# Nanobody swaps against a Nostocales peptidoglycan binding-like domain

The target was a peptidoglycan binding-like domain-containing protein from Nostocales, possibly just one domain of it.

Target sequence: MVASAEITMLTLREGDTDNEGIYYGVTLVQELLVALNELPASALSGNFDETTRQAVMRFQEKVGLNADGIVGPRTWRVLGDVLVSGIDDFLQL

Starting nanobody, numbered sequentially along the chain: QVQLQESGGGLVQAGGSLRLSCAVSGITFSYYSMYWYRQAPGKQRELVAIIIYDEDTKYADSAKGRFTISRDNTKNTVYLQMDNLKPEDTAVYYCNAKLLKERYWGQGTQVTVSS

Predicted complex (target, then binder):
């Protein structure tokens, strides 16, 4: 059975860093938050710091999730959904 | 309640300019992709311009070089600057907001370009 994307995406929280693993998950979250104007580009660090946590909480509150500052399976899914919204129309124009 | 209210339409001579505005309330505006559509009498509604959340833009071939879409997230407003207008630009212009499966439409504003 092929594992779902949810199974392969690590839960991320304050204190996590891309330097410790084989994943670029923290940088990805930060880039997505920059794209949503929740995090300034100057805060791209690969370290899930307090600034990143606050940006995740703001995103979660705005989309109706529990604003715990933790990027778990539901937050990953909604991040992806928000960012791909409108891309189909954009590419076909 | 979600509301999209267009303004700035009217009658203009060919070669002229108009600036359309669409004021939006009831949503987190900055997350939505914003669209301008138009519909001429007896024709299908057509997409004119898109601006996505990161302010990247794209235009239908008929609008390229003449129309500019922009947004001001502090005012929850999207704009369509229309320059060098032609009679074939005559239509009702609709603003539209999209996030995921959600779409919201304005009531439309009439643009009439006389020769």
């Amino acid at each position: 059975m092929v594992a779902s994307a949810e199974i392969t995406m690590l839960t991320l929280r304050e204190g996590d860093t891309d330097n410790e693993g084989i994943y670029y998950g923290v940088t990805l979250v930060q880039e997505l938050l920059v794209a949503l104007n929740e995090l300034p580009a100057s805060a791209l660090s690969g370290n899930f710091d307090e600034t990143t946590r606050q940006a995740v909480m703001r995103f979660q509150e705005k989309v109706g999730l529990n604003a715990d500052g933790i990027v778990g399976p539901r937050t990953w899914r909604v991040l992806g959904d928000v960012l791909v919204s409108g891309i189909d129309d954009f590419l076909q124009l | 309640q979600v509301q999209l209210q267009e303004s700035g339409g009217g009658l203009v001579q060919a070669g002229g300019s108009l600036r359309l505005s669409c004021a939006v309330s009831g949503i987190t505006f900055s997350y939505y992709s914003m669209y301008w559509y138009r519909q001429a009498p007896g024709k299908q509604r057509e997409l004119v311009a898109i601006i996505i959340y990161d302010e990247d833009t794209k235009y239908a071939d008929s609008a390229k070089g003449r129309f500019t879409i922009s947004r001001d997230n502090t005012k929850n407003t999207v704009y369509l600057q229309m320059d060098n207008l032609k009679p074939e630009d005559t239509a009702v212009y609709y603003c539209n907001a999209k996030l995921l499966k959600e779409r919201y439409w304005g009531q439309g504003t009439q643009v009439t370009v006389s020769s």

Every structure and binding outcome here was computed, and nothing was measured.

## The target's C-terminal stretch and its surroundings

The predicted outcome for I50W was a loss of affinity. In the starting design, the binder's I50, in CDR2, had rested against target D89, F90 and L93. The mutant could not be placed reliably on the target, perhaps because an indole was too bulky for that space. The starting design remained the current lead.

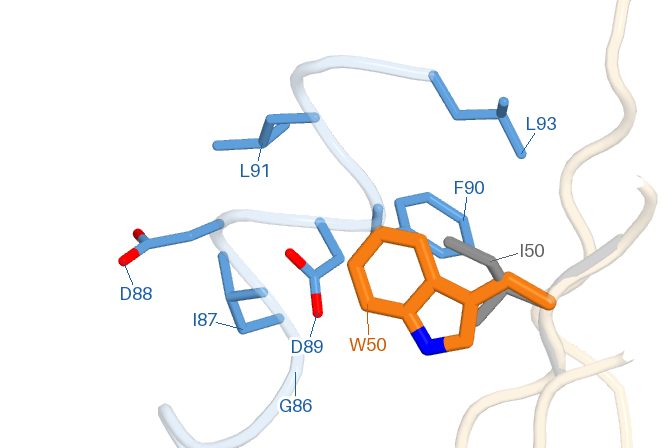
I50W, laid onto the earlier pose near target D89, F90 and L93, with the old side chain gray, the new one orange and target residues blue. Each close-up shows one of several predicted models, with close polar atoms joined by dashes; only those that persist from model to model count as bonds in the text.

With K58R, the modelled binder held the target about as firmly. Like lysine, arginine at this CDR2 position hydrogen-bonded to the backbone of target F90 and lay against F90 and L93. Both side chains offer a long stem ending in a charged donor, which probably made them interchangeable here. The lead kept K58.

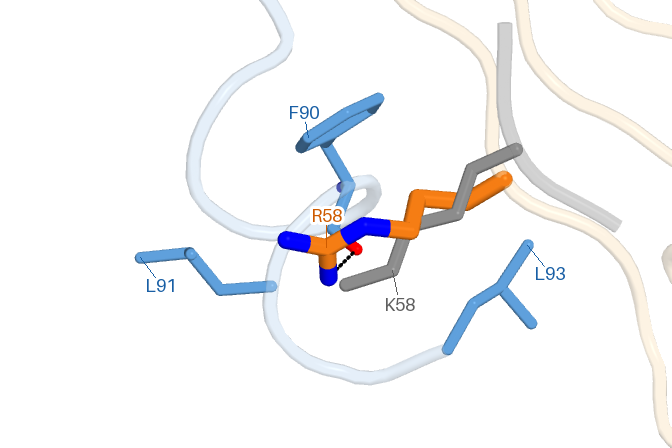
K58R beside target F90, L91 and L93.

With L100K, the predicted hold on the target was essentially unchanged. The binder's L100, in CDR3, had touched target D81 and made a backbone hydrogen bond to target S85. Lysine kept both and added a salt bridge to D81. Exposed ion pairs often gain little over contact with water, which may explain why this one brought no advantage. The swap was not kept.

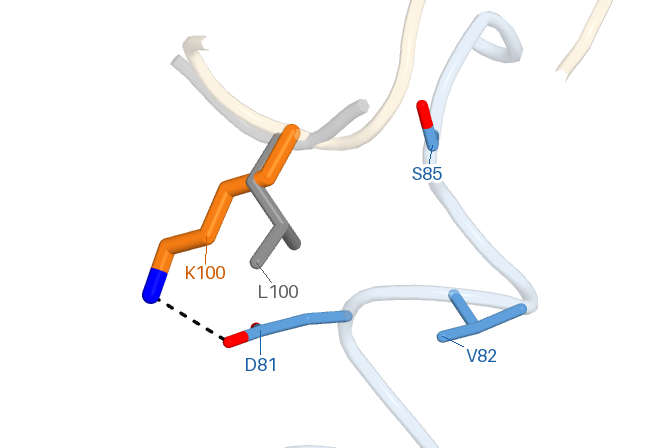
L100K beside target D81, V82 and S85.

For K58L, the prediction was a loss of affinity. Leucine could supply a greasy surface for target F90 and L93, but it lacked lysine's reach and its donor for the F90 backbone. No dependable pose emerged, suggesting that nonpolar contact alone was insufficient. The lead stayed as it was.

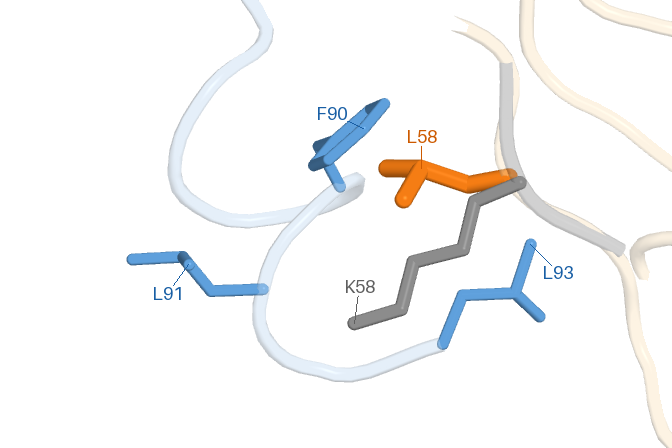
K58L, laid onto the earlier pose, with target F90, L91 and L93.

With Y59F, the binder was predicted to hold the target about as firmly as before. This CDR2 residue only grazed target L93, with or without its hydroxyl, so the group seemed to matter little to the interface. The lead retained Y59.

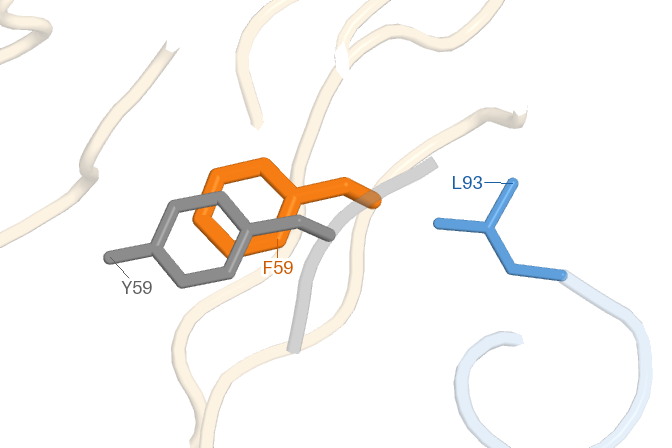
Y59F near target L93.

## CDR1 and CDR2 against the target's helices

With Y31L, the computed hold loosened. The binder's Y31, in CDR1, had nestled among target L36, F59, K62 and V63 while hydrogen-bonding to target E38. Leucine had neither the broad ring nor the hydroxyl, and the complex could not be modelled with confidence. Y31 stayed in the lead.

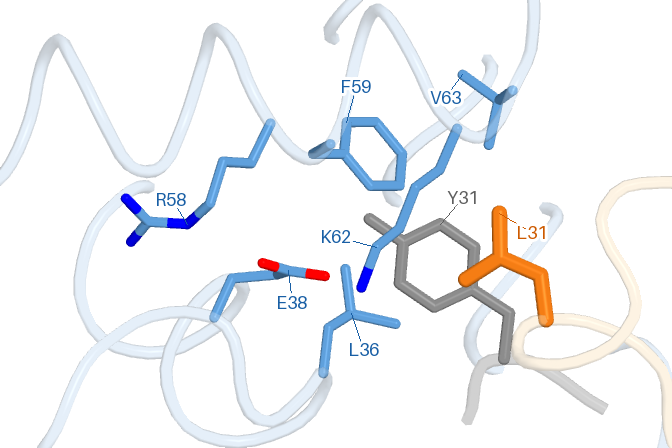
Y31L among target L36, E38, F59, K62 and V63.

The predicted result of I50T was lower affinity. Threonine, smaller and more polar than isoleucine, gave no reliable pose in which to examine the contacts with target D89, F90 and L93. Taken with the tryptophan mutant, this suggested that the site needed a nonpolar side chain of moderate size. I50 was retained.

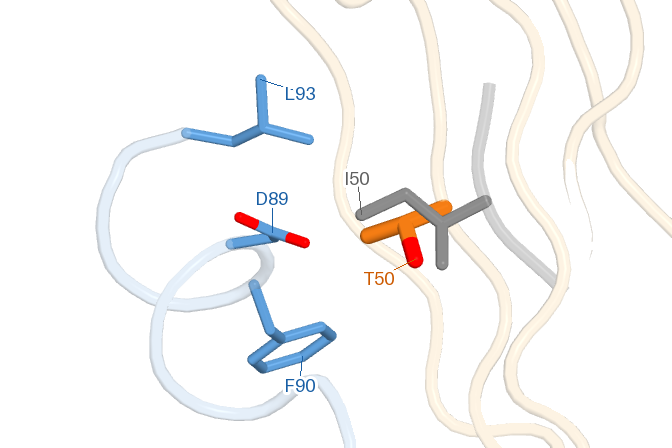
I50T beside target D89, F90 and L93.

With Y31F, the modelled binder held the target less firmly. Phenylalanine preserved the ring that had sat against target L36, F59, K62 and V63, yet the binding pose became uncertain. Both replacements for Y31 lacked the hydroxyl, pointing to the hydrogen bond with target E38 as a likely anchor. The lead was unchanged.

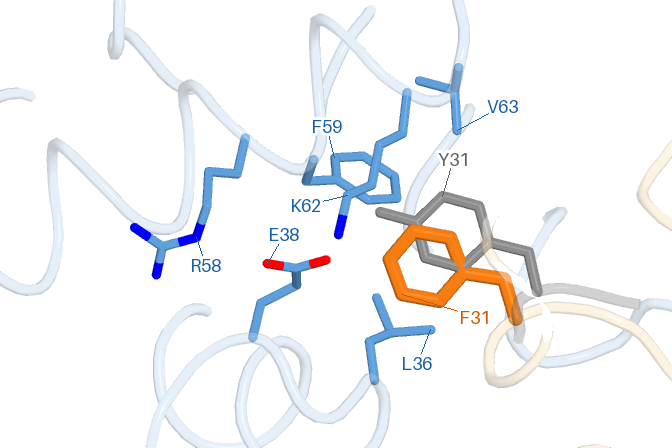
Y31F among target L36, E38, F59, K62 and V63.

With I52T, the predicted grip weakened. The binder's I52, in CDR2, had leaned on target F90, and the mutant had no trustworthy placement. Threonine kept the branched shape but offered less hydrocarbon, probably a poorer match for an aromatic ring. The swap was dropped.

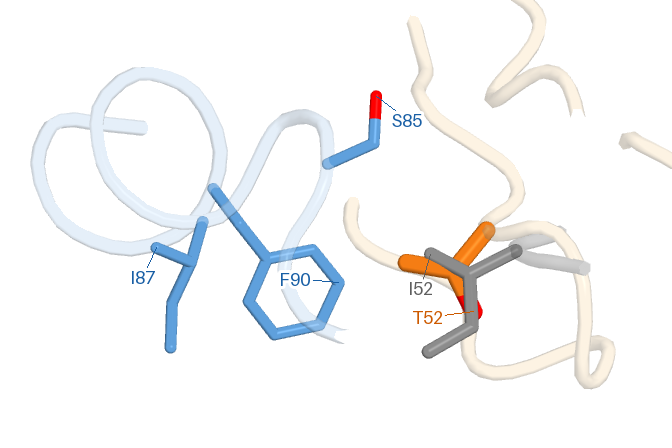
I52T near target S85, I87 and F90.

For K58V, the computed outcome was a loss of affinity. Valine was much shorter than lysine and had no side-chain donor for the backbone of target F90. As with leucine, no convincing pose resulted, consistent with a need for length and a polar tip. The starting design was still the current lead.

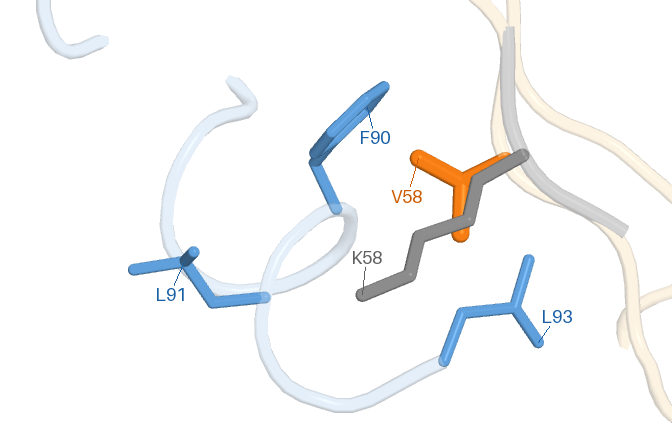
K58V, laid onto the earlier pose, with target F90, L91 and L93.

## The target's S85–G86 loop and nearby F90

With S33P, the binder was predicted to hold the target more firmly. The binder's S33, in CDR1, had hydrogen-bonded to the backbone of target S85. Proline gave up that bond and instead fitted against S85 and G86. Glycine leaves the backbone accessible, so a compact ring may have suited this loop, and proline may also have stiffened CDR1. This mutant became the current lead.

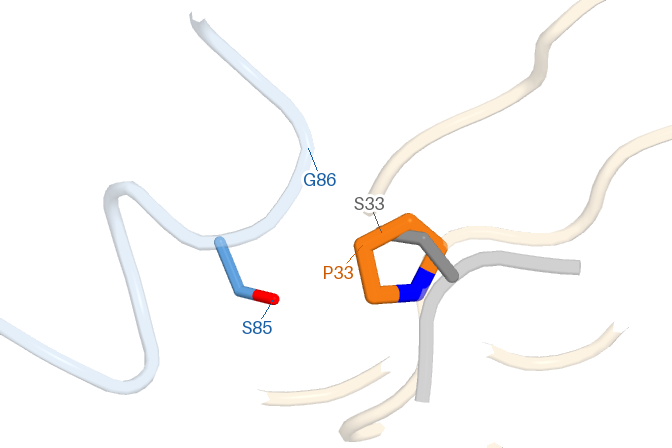
S33P against target S85 and G86.

With K58R, now made alongside P33, the predicted hold tightened. Arginine again matched lysine's contacts, bonding to the backbone of target F90 and resting on F90 and L93. Those contacts did not explain why a previously neutral swap now helped, although the change at binder position 33 may have altered the fit subtly. The current lead now carried S33P and K58R.

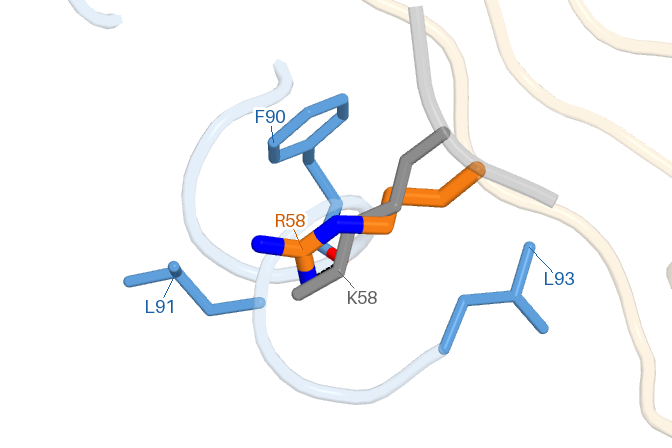
K58R in the P33 design, beside target F90, L91 and L93.

The predicted outcome for Y53P was weaker binding. In the lead, Y53 of CDR2 had lain against target L83 and hydrogen-bonded to its backbone. Proline made no consistent contact, and the binder's I52 lost touch with target G86, though binder R103 formed a salt bridge to target D89. The ring probably lacked the reach of tyrosine and may have bent the loop. Y53 stayed.

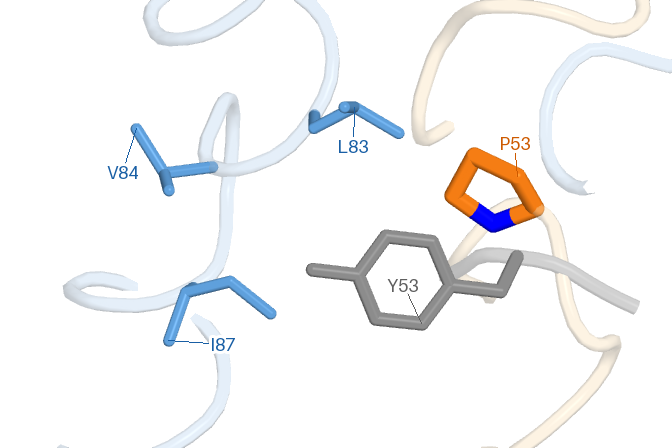
Y53P near target L83, V84 and I87.

With I52S, the modelled binder held the target less firmly. Isoleucine had covered target G86 and F90, whereas serine merely brushed F90. Binder P33 also lost contact with G86, Y53 lost its bond to target L83, and L99 left target V82. New contacts from binder Y32 to V82 and from R103 to target D89 did not compensate. As with threonine, reduced nonpolar bulk was the likely cause, and the lead kept I52.

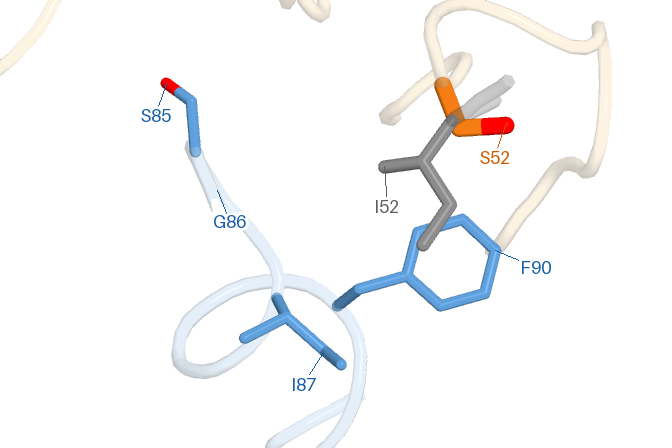
I52S near target S85, G86, I87 and F90.

With P33A, the computed hold slackened. Alanine only skimmed target S85 and G86, where proline had sat snugly. Binder I52 lost its contact with G86, and Y53 traded its bond to target L83 for contact with target A35, while binder R103 paired with target D89. Since proline had outperformed both serine and alanine, its ring seemed to matter more than smallness alone. P33 was kept.

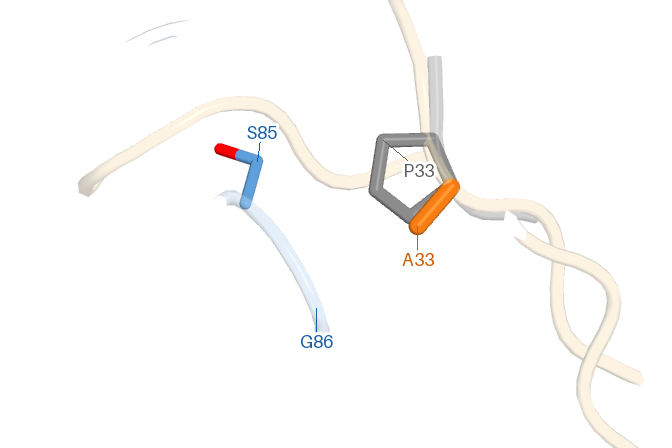
P33A beside target S85 and G86.

For R58W, the prediction was a large loss of affinity. Arginine had reached along target F90 and L93 to bond with the F90 backbone, and the tryptophan mutant had no credible pose. Indole also carries a donor, but it is rigid, bulky and uncharged. Across the swaps here, the site appeared to accept only long, flexible, basic side chains. R58 remained.

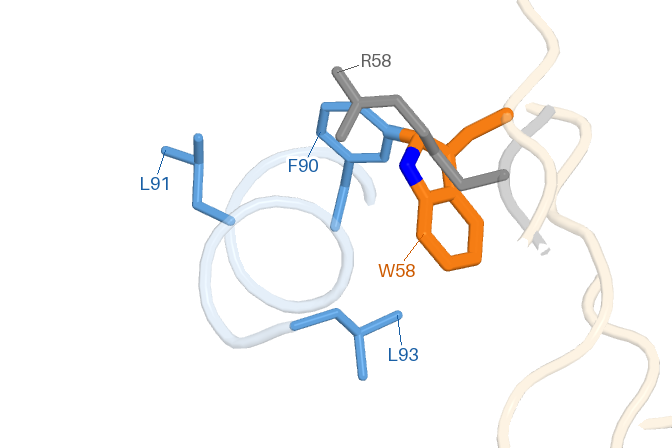
R58W beside target F90, L91 and L93.

## CDR3 and CDR2 near target V82 and F90

With L99A, the binder was predicted to hold the target far more firmly. The binder's L99, in CDR3, had pressed on target V82, while alanine made no persistent contact. Binder L100 also left target D81, and R103 gained a salt bridge to target D89. That bridge had appeared in weaker mutants too, so the contacts did not readily account for the gain. Leucine may have crowded the interface or strained the loop. L99A joined S33P and K58R in the current lead.

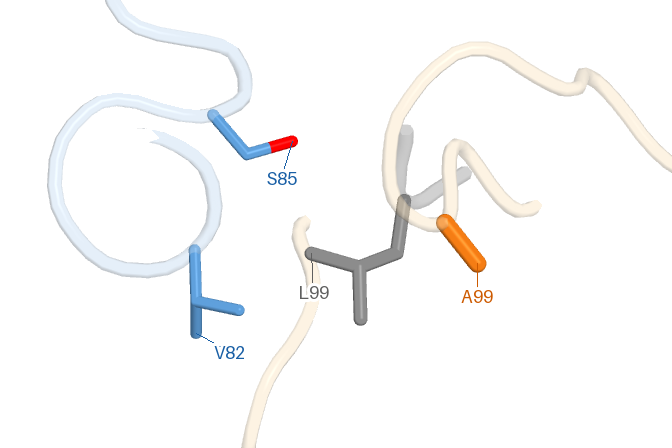
L99A near target V82 and S85.

With D56L, the predicted hold loosened. Both aspartate and leucine at this CDR2 position touched target F90, and the mutant added a contact between binder I52 and target I87. The contacts therefore did not explain the loss, though aspartate may have better suited a partly exposed turn. The lead kept D56.

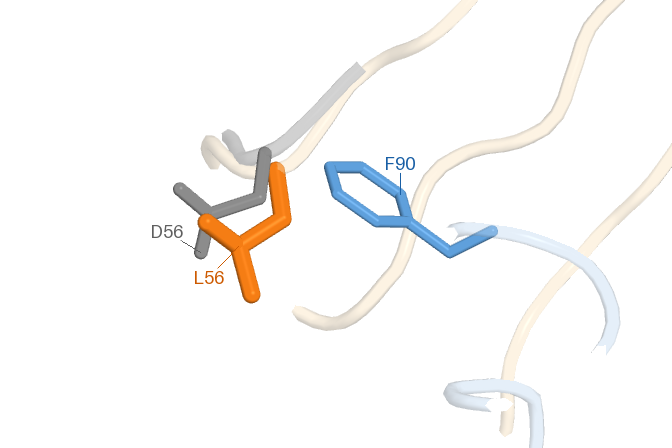
D56L beside target F90.

## What the predictions favor

The best design carried S33P, K58R and L99A. It had a confidently modelled interface and was predicted to bind far better than the starting nanobody.

Final sequence: QVQLQESGGGLVQAGGSLRLSCAVSGITFSYYPMYWYRQAPGKQRELVAIIIYDEDTRYADSAKGRFTISRDNTKNTVYLQMDNLKPEDTAVYYCNAKALKERYWGQGTQVTVSS

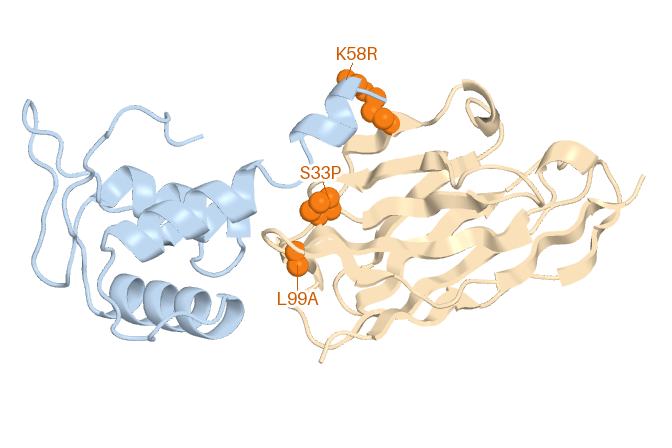
The whole final complex, with the target pale blue, the binder pale orange and the side chains that differ from the start as orange spheres.

The predictions favored tyrosine at binder position 31, with its ring among target L36, F59, K62, V63 and V82 and its hydroxyl available to target E38. Against the target's S85–G86 loop they favored proline at position 33, and they preferred tyrosine to proline at 53, where it bonded to the backbone of target L83.

Target F90 was the hub for CDR2. It was best served by isoleucines at binder positions 50 and 52, aspartate at 56, and a long basic side chain at 58, preferably arginine once P33 was present. Target D89 was met by a hydrogen bond from binder Y35 and salt bridges from K98 and R103, although those positions were never varied. In CDR3, alanine was strongly favored over leucine at 99.

The predictions argued against removing the hydroxyl at binder position 31, putting small polar residues at 50 or 52, and placing tryptophan at 50 or 58. They also disfavored leucine or valine at 58 and leucine at 56, so a greasier side chain near target F90 was no guarantee of tighter predicted binding.